# Editing a nanobody against a Priestia koreensis thioredoxin family protein

Target, a thioredoxin family protein from Priestia koreensis: MPIKEVHDKDFNDEIQHKEKVLVCFFAEWCSICSTLFPTLENISNDVQGKIEFVKVDIDENPQLVERFNIVSVPSLLLMEKGNVTKKLVNSELKEKILDQLF

Starting nanobody, numbered sequentially along the chain: QVQLVESGGGLVQAGGSLRLSCAASGFPYGNNVARWYRQAPGKEREWVAAIDLNSGRPYYADSVKGRFTISRDNAKNTVYLQMNSLKPEDTAVYYCNVLDLDADGRFPSYWGQGTQVTVSA

Co-folded model of the target and the binder:
Amino acid sequence: MPIKEVHDKDFNDEIQHKEKVLVCFFAEWCSICSTLFPTLENISNDVQGKIEFVKVDIDENPQLVERFNIVSVPSLLLMEKGNVTKKLVNSELKEKILDQLF
Amino acid sequence: QVQLVESGGGLVQAGGSLRLSCAASGFPYGNNVARWYRQAPGKEREWVAAIDLNSGRPYYADSVKGRFTISRDNAKNTVYLQMNSLKPEDTAVYYCNVLDLDADGRFPSYWGQGTQVTVSA
């Protein structure tokens, strides 16, 4: 299942009431993002019901970029109960991303 | 130090065209992305277009696709925004932005001071 894209104006609605969310910041011009996101989609399917994945285009969403102080893409922020608890270290290896989620 | 100067703004009637320029001094050719943003009075800043300065590949917001064309001339260290079929809702201050990508995807950015575009009915 593709990861849901969220925007400046709907982010809070999409995140509220969810216990764990991985927020994935990307850009269309980001070559690393094109290789990482297929792996993220596979993980999202494996952890469905436990962790929600959403993605944010940094060009289109300057408010979220400012709010979370995004200075690189990809950026993977784990949020728990509405608070950022962890910035993941990027990896092409599925198991290394999974280890950081739990 | 990168400095960006926008020019080419002005007053134009709806349906008209303008070409904006963003001239850079100290502009590093390489892993850079140039972008145009716009901000109308009382509104949030809105992304318009981006171009990968290395490959020349452009990207556009849905609101301007088919009407605007972003391009670059690396020999002149200049990025352009050709704006056609202008509408009153395109009225805004247009800002040039450059992201200086490093190997880890970190992007310090540089902004110009803006150029006013006004489209009259």

All structures and binding changes here were computational predictions, and none was measured in the lab.

## Mutant 1: R to E at position 35, G to T at 105, F to I at 107

The calculation strongly disfavored this mutant relative to the starting design. Originally, R35 in the binder's CDR1 formed a salt bridge with target D59. In CDR3, G105 grazed target V71, S72 and V73, while F107 rested against those residues and I58. The mutant could not be placed reliably. Putting an acid opposite an acid plausibly hurt, though either CDR3 edit could have contributed.

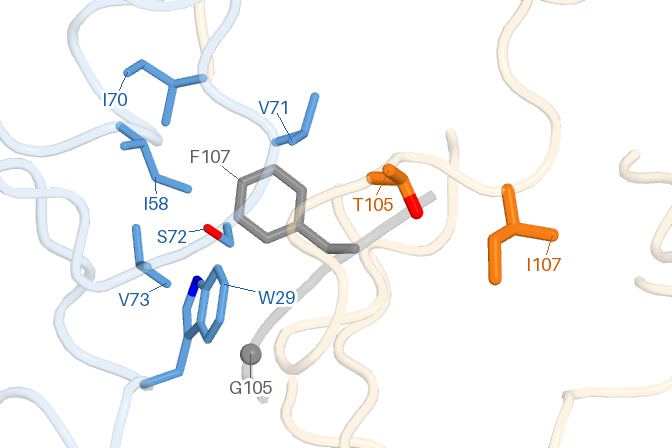
F to I at position 107 and G to T at 105, overlaid on the earlier pose, with old side chains gray, new ones orange and target W29, I58 and I70 to V73 blue. These views use one predicted model apiece and draw its polar contacts as dashes; the discussion ignores those that don't recur across predictions.

## Mutant 2: Y to R at position 59

This CDR2 edit was strongly favored by the calculation and became the running best. The tyrosine had lain against target E28 and W29. Arginine gave up W29, kept E28 and formed salt bridges with target D57, D59 and E60. Its long, positively charged side chain probably suited that acidic cluster. Elsewhere, binder R35 added packing against target D59, and binder R45 gained a backbone hydrogen bond to target Q63.

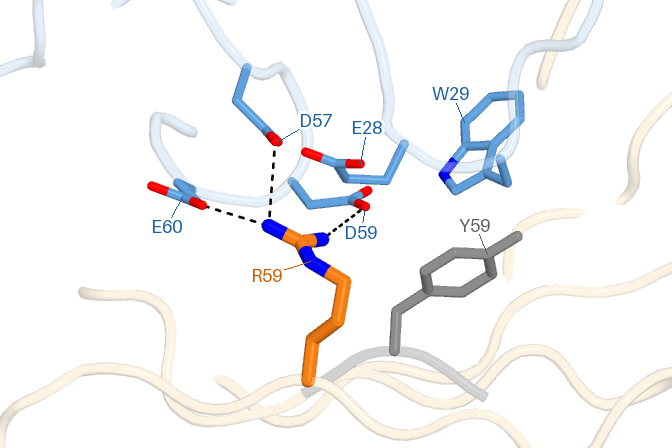
Y to R at position 59, with target E28, W29, D57, D59 and E60.

## Mutant 3: V to L at position 33, R to L at 59, L to I at 101

These edits were heavily disfavored, with no dependable binding geometry emerging. In the running best, binder V33 and L101 both touched target W29, and R59 engaged the acidic cluster. Leucine could not supply those salt bridges, which was one likely cost, but the reshaped side chains beside the tryptophan may also have mattered.

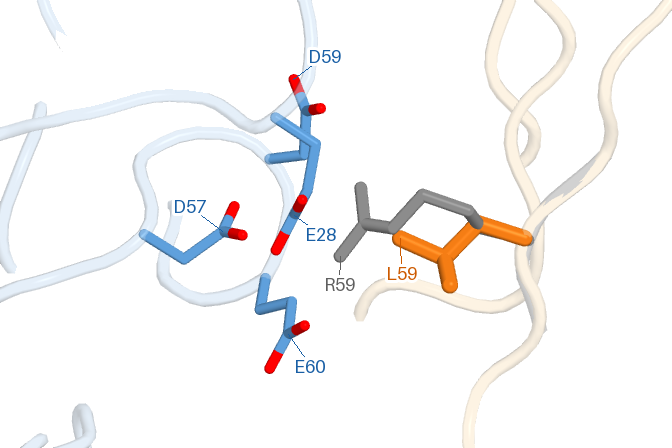
R to L at position 59, overlaid on the earlier pose, with target E28, D57, D59 and E60.

## Mutant 4: R to L at position 59, L to Y at 99, F to V at 107

The calculation disfavored this combination by a wide margin. Binder L59 contacted target E28 and W29 without arginine's salt bridges. In CDR3, Y99 traded leucine's contact with target W29 for packing and a hydrogen bond with target D59. Binder V107 kept the backbone hydrogen bond to target V71 and still touched I58, but no longer reached W29, I70, S72 or V73. The new hydrogen bond apparently could not offset these losses.

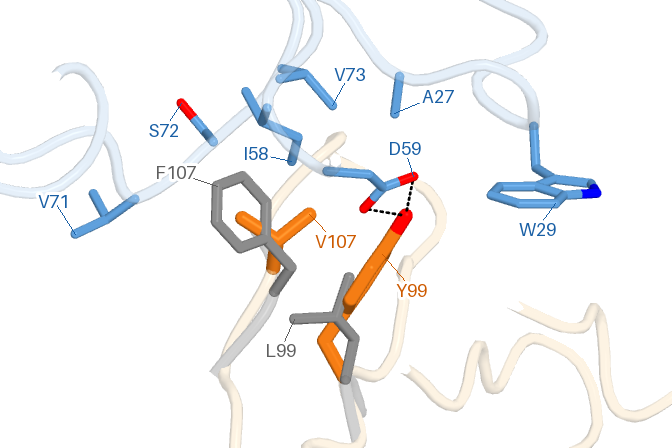
F to V at position 107 and L to Y at 99, with target W29, I58, D59 and V71 to V73.

## Mutant 5: L to G at position 101

Removing this CDR3 side chain was disfavored by the calculation. Leucine had leaned on target W29, whereas glycine made no lasting contact. Binder R59 gained a salt bridge to target E28, but framework W47 lost contact with target D59. Reduced hydrophobic cover or a floppier loop could explain the decline.

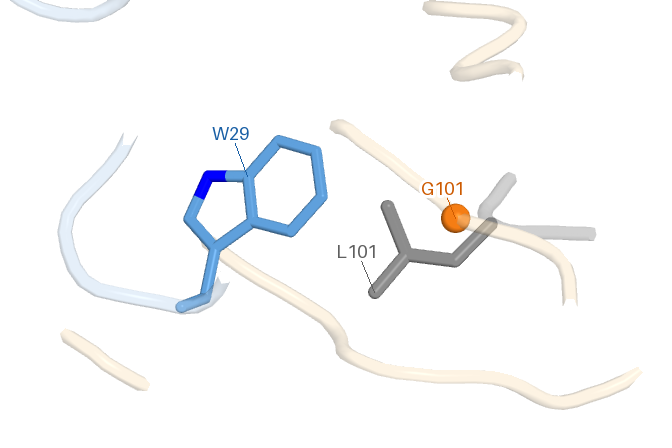
L to G at position 101, with target W29.

## Mutant 6: G to M at position 105

Against the running best, this edit was strongly disfavored. Binder G105 had formed a backbone hydrogen bond with the backbone of target V73. Methionine lost it and only brushed target V71 and S72, while binder F107 lost contact with target I70. In this sequence context, the loop seemed unable to fit the larger residue and keep its backbone pairing.

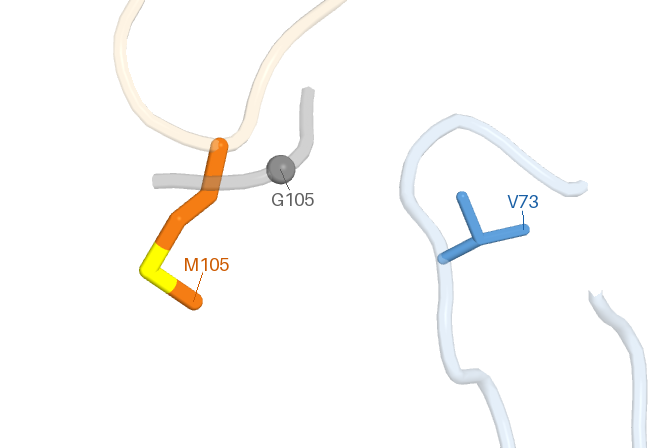
G to M at position 105, with target V73.

## Mutant 7: L to D at position 101

Aspartate here was sharply disfavored by the calculation. Like glycine, it lost target W29 and found no stable partner, while binder R59 again gained a salt bridge to target E28. The larger penalty might reflect a negative charge brought near an acidic surface, although the contacts did not establish that.

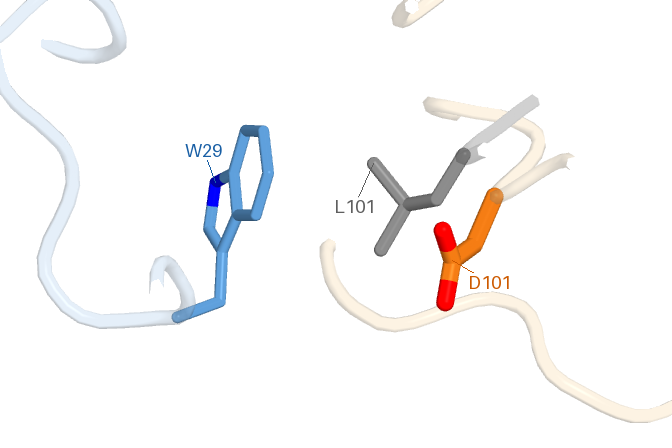
L to D at position 101, with target W29.

## Mutant 8: D to S at position 52, L to F at 99, G to L at 105

The calculation came out heavily against this mutant and gave no trustworthy complex. D52 in the binder's CDR2 had lacked a consistent partner, whereas L99 had touched target W29 and G105 had paired with target V73. Added bulk at those two contact sites may have disturbed CDR3, but no edit was isolated.

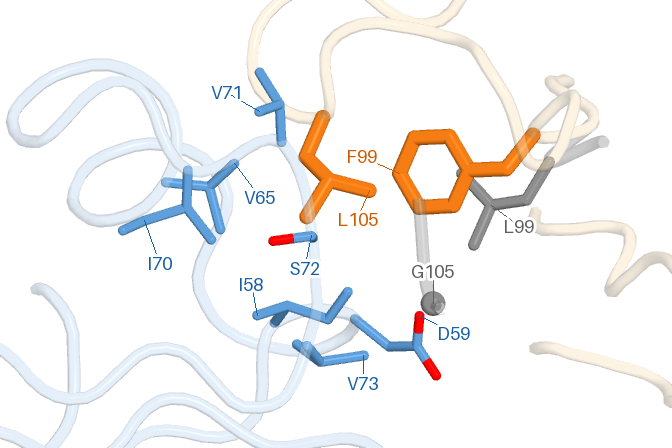
G to L at position 105 and L to F at 99, overlaid on the earlier pose, with target I58, D59, V65 and I70 to V73.

## Mutant 9: V to Q at position 33, L to R at 99, F to Y at 107

This more polar trio was strongly disfavored. Binder positions 33 and 99 both left target W29: glutamine only skimmed target E28 and D59, and arginine formed a salt bridge with D59. Binder Y107 hydrogen-bonded to the backbone of target I70, but CDR3 lost its backbone pairing with target V71 and V73. An extra salt bridge seemed a poor trade for that pairing and the hydrophobic packing.

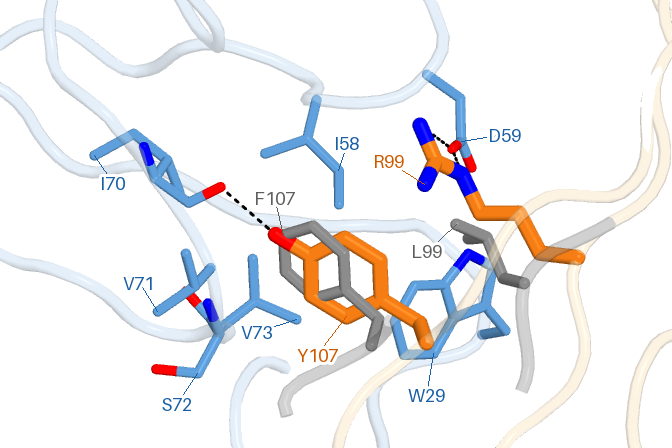
F to Y at position 107 and L to R at 99, with target W29, I58, D59 and I70 to V73.

## Mutant 10: G to F at position 105

Phenylalanine was disfavored by a large margin. Its ring reached I32 in a target helix, but glycine's backbone hydrogen bond to target V73 disappeared. As in mutant 6, losing that bond probably outweighed whatever the new side chain offered.

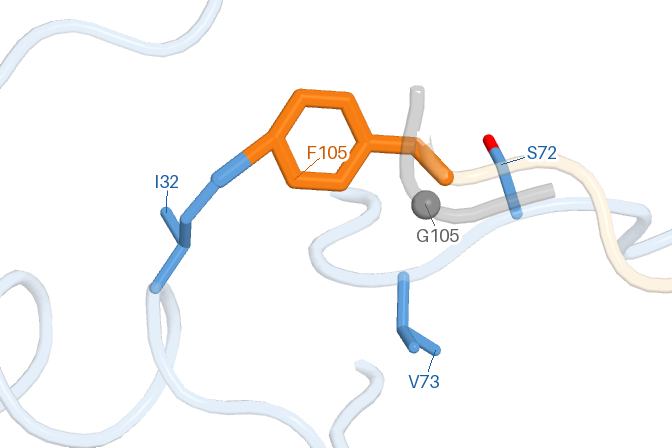
G to F at position 105, with target I32, S72 and V73.

## Mutant 11: R to S at position 59, L to T at 99, G to D at 105

The calculation strongly disfavored these edits and left the binder's placement uncertain. They altered the residues that had engaged the target's acidic cluster, W29 and V73, respectively. Less positive charge, less hydrophobic surface and an added acid were all plausible costs, and they could not be separated.

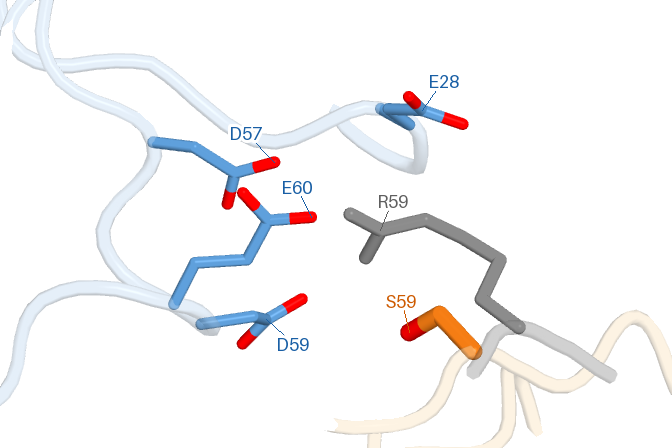
R to S at position 59, with target E28, D57, D59 and E60.

## Mutant 12: R to N at position 59

Even alone, this edit was heavily disfavored, and no convincing complex was predicted. Asparagine, being shorter and neutral, could not reproduce arginine's salt bridges to target D57, D59 and E60. Polarity alone was apparently insufficient at this position.

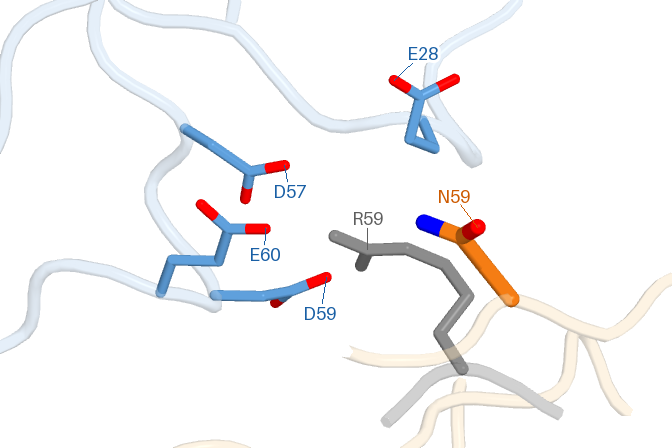
R to N at position 59, with target E28, D57, D59 and E60.

## Mutant 13: R to Y at position 59, G to M at 105, P to N at 108

This combination was favored by the calculation, and all three edits passed into the running best. Binder Y59 returned to target E28 and W29, giving up the salt bridges. This time M105 kept the backbone bond to target V73 and nestled against W29, C30 and V73, a hydrophobic patch suited to its flexible side chain. Binder R106 gained contact with target S72. Meanwhile, binder R35 and R45 lost their gains from mutant 2, and F107 left target W29.

Position 108 made no persistent target contact before or after. Replacing its proline may have freed CDR3 to seat the methionine, or restoring tyrosine may have shifted the fit. No single edit could take the credit.

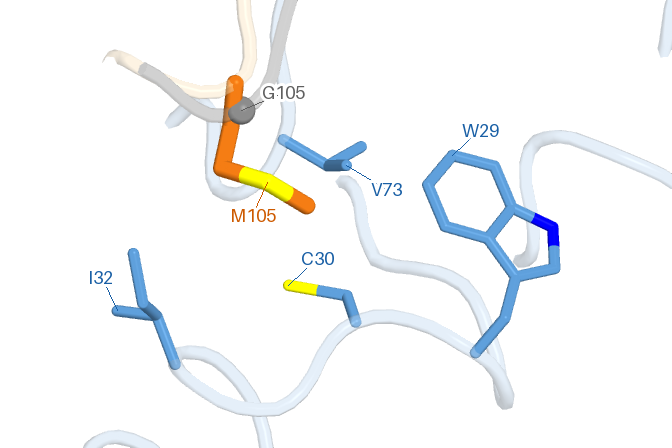
G to M at position 105, with target W29, C30, I32 and V73.

## Mutant 14: M to T at position 105, R to S at 106, F to L at 107

Compared with the new running best, this mutant was strongly disfavored and had no reliable pose. The three CDR3 residues had together covered target W29, C30, I58 and I70 to V73. Serine removed a positive charge near target K87, but shrinking all three side chains probably cost more than that relieved.

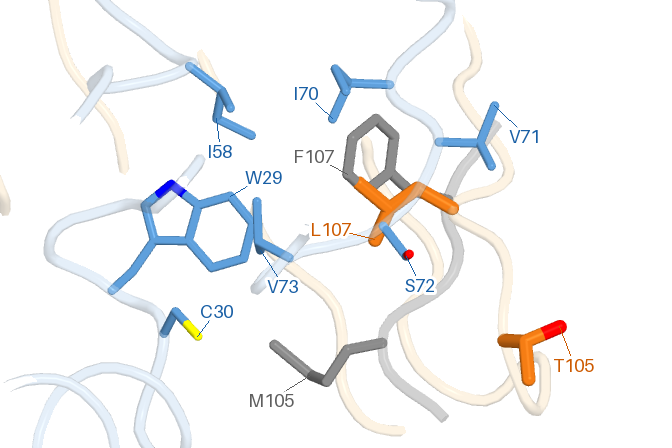
F to L at position 107 and M to T at 105, with target W29, C30, I58 and I70 to V73.

## Mutant 15: A to V at position 50, Y to H at 59, L to F at 101

The calculation neither favored nor disfavored this set, so the running best stood. In CDR2, V50 pressed against target W29 and D59, which alanine had only grazed. Binder H59 kept target E28 but lost W29, and F101 preserved leucine's contact with W29. Binder M105, however, lost target C30 and V73, including the backbone bond. Gains and losses may have cancelled.

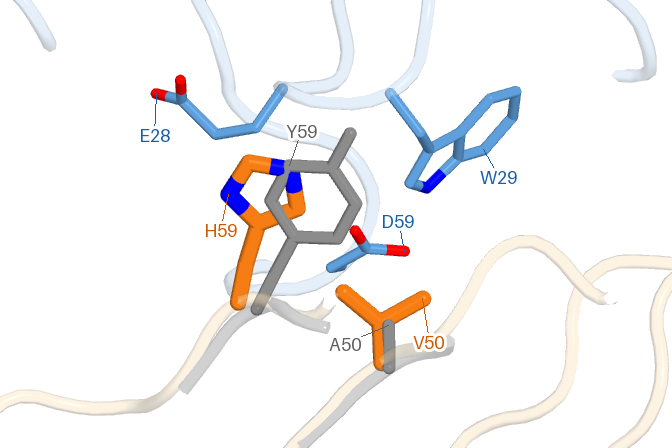
Y to H at position 59 and A to V at 50, with target E28, W29 and D59.

## Mutant 16: Y to I at position 59, L to Y at 101, F to N at 107

These edits were sharply disfavored, and the complex could not be modelled with confidence. Binder Y59 and L101 had both contacted target W29, while F107 had covered target I58 and I70 to V73. A small polar asparagine seemed ill suited to that largely nonpolar patch, though the other edits might share the blame.

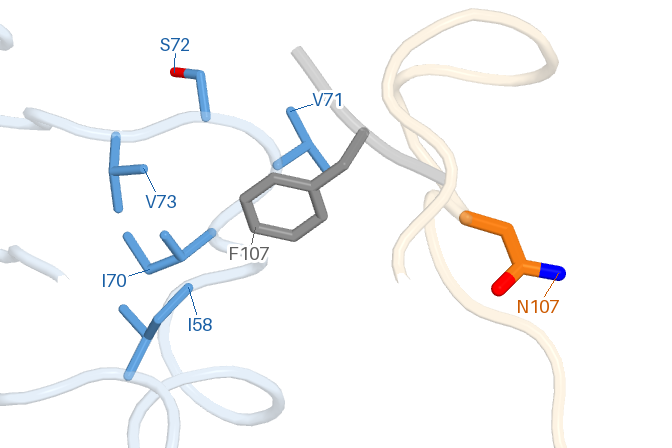
F to N at position 107, overlaid on the earlier pose, with target I58 and I70 to V73.

## Mutant 17: A to P at position 103

This edit was essentially neutral in the calculation and was not carried forward. Neither residue at this CDR3 position held a target contact. Elsewhere, binder E44, L101 and M105 lost their packing against target Q63, W29 and C30, respectively. The contacts did not explain why those losses were tolerated.

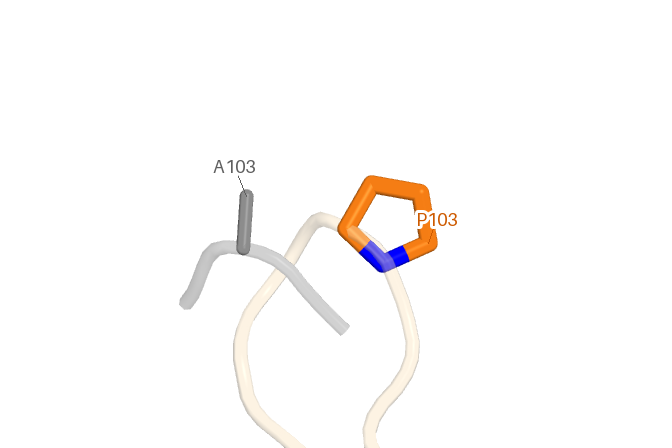
A to P at position 103, with no target residue near enough to draw.

## Mutant 18: V to F at position 33, R to N at 35, Y to R at 59

The calculation strongly disfavored this mutant and found no dependable pose. Binder V33 and Y59 had touched target W29, and R35 had formed a salt bridge with target D59. Losing that bridge or crowding the tryptophan could have been responsible. Arginine at 59 had helped earlier, but was never tested alone with this CDR3.

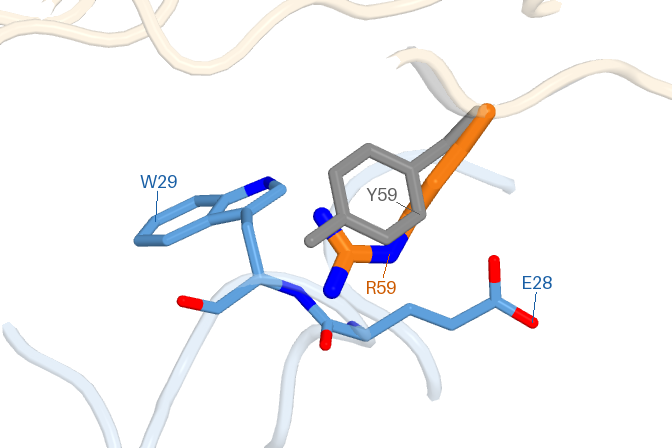
Y to R at position 59, overlaid on the earlier pose, with target E28 and W29.

## The final design and what the predictions favored

Mutant 13 was the overall best, strongly favored over the start and with a confidently predicted interface. Its net edits were G to M at position 105 and P to N at position 108.

Final sequence: QVQLVESGGGLVQAGGSLRLSCAASGFPYGNNVARWYRQAPGKEREWVAAIDLNSGRPYYADSVKGRFTISRDNAKNTVYLQMNSLKPEDTAVYYCNVLDLDADMRFNSYWGQGTQVTVSA

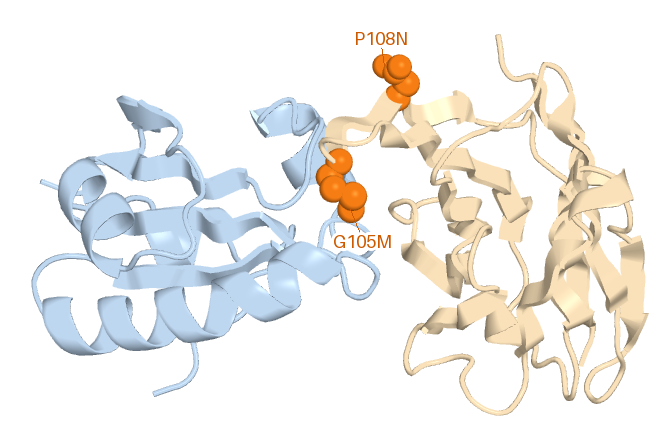
The whole final complex, with the target pale blue, the binder pale orange and side chains that differ from the start as orange spheres.

The predictions favored hydrophobic cover around target W29, supplied by binder V33, Y59, L99, L101 and M105. They also favored CDR3 backbone pairing, from binder 105 and 107 to target V73 and V71, with F107 spread across the neighboring nonpolar patch. On the acidic side, binder R35 paired with target D59, supported by framework Y37 and W47. Every replacement of binder V33, R35, L99 or F107 was disfavored, though always alongside other edits.

Binder positions 59 and 105 depended on context. With G105 and P108, arginine at 59 was much preferred to tyrosine, while M105 was favored in the company of Y59 and N108 but not R59 and P108. The clearest things to avoid were glycine or aspartate at 101, asparagine at 59, and bulk at 105 that broke the backbone pairing without enough compensation elsewhere.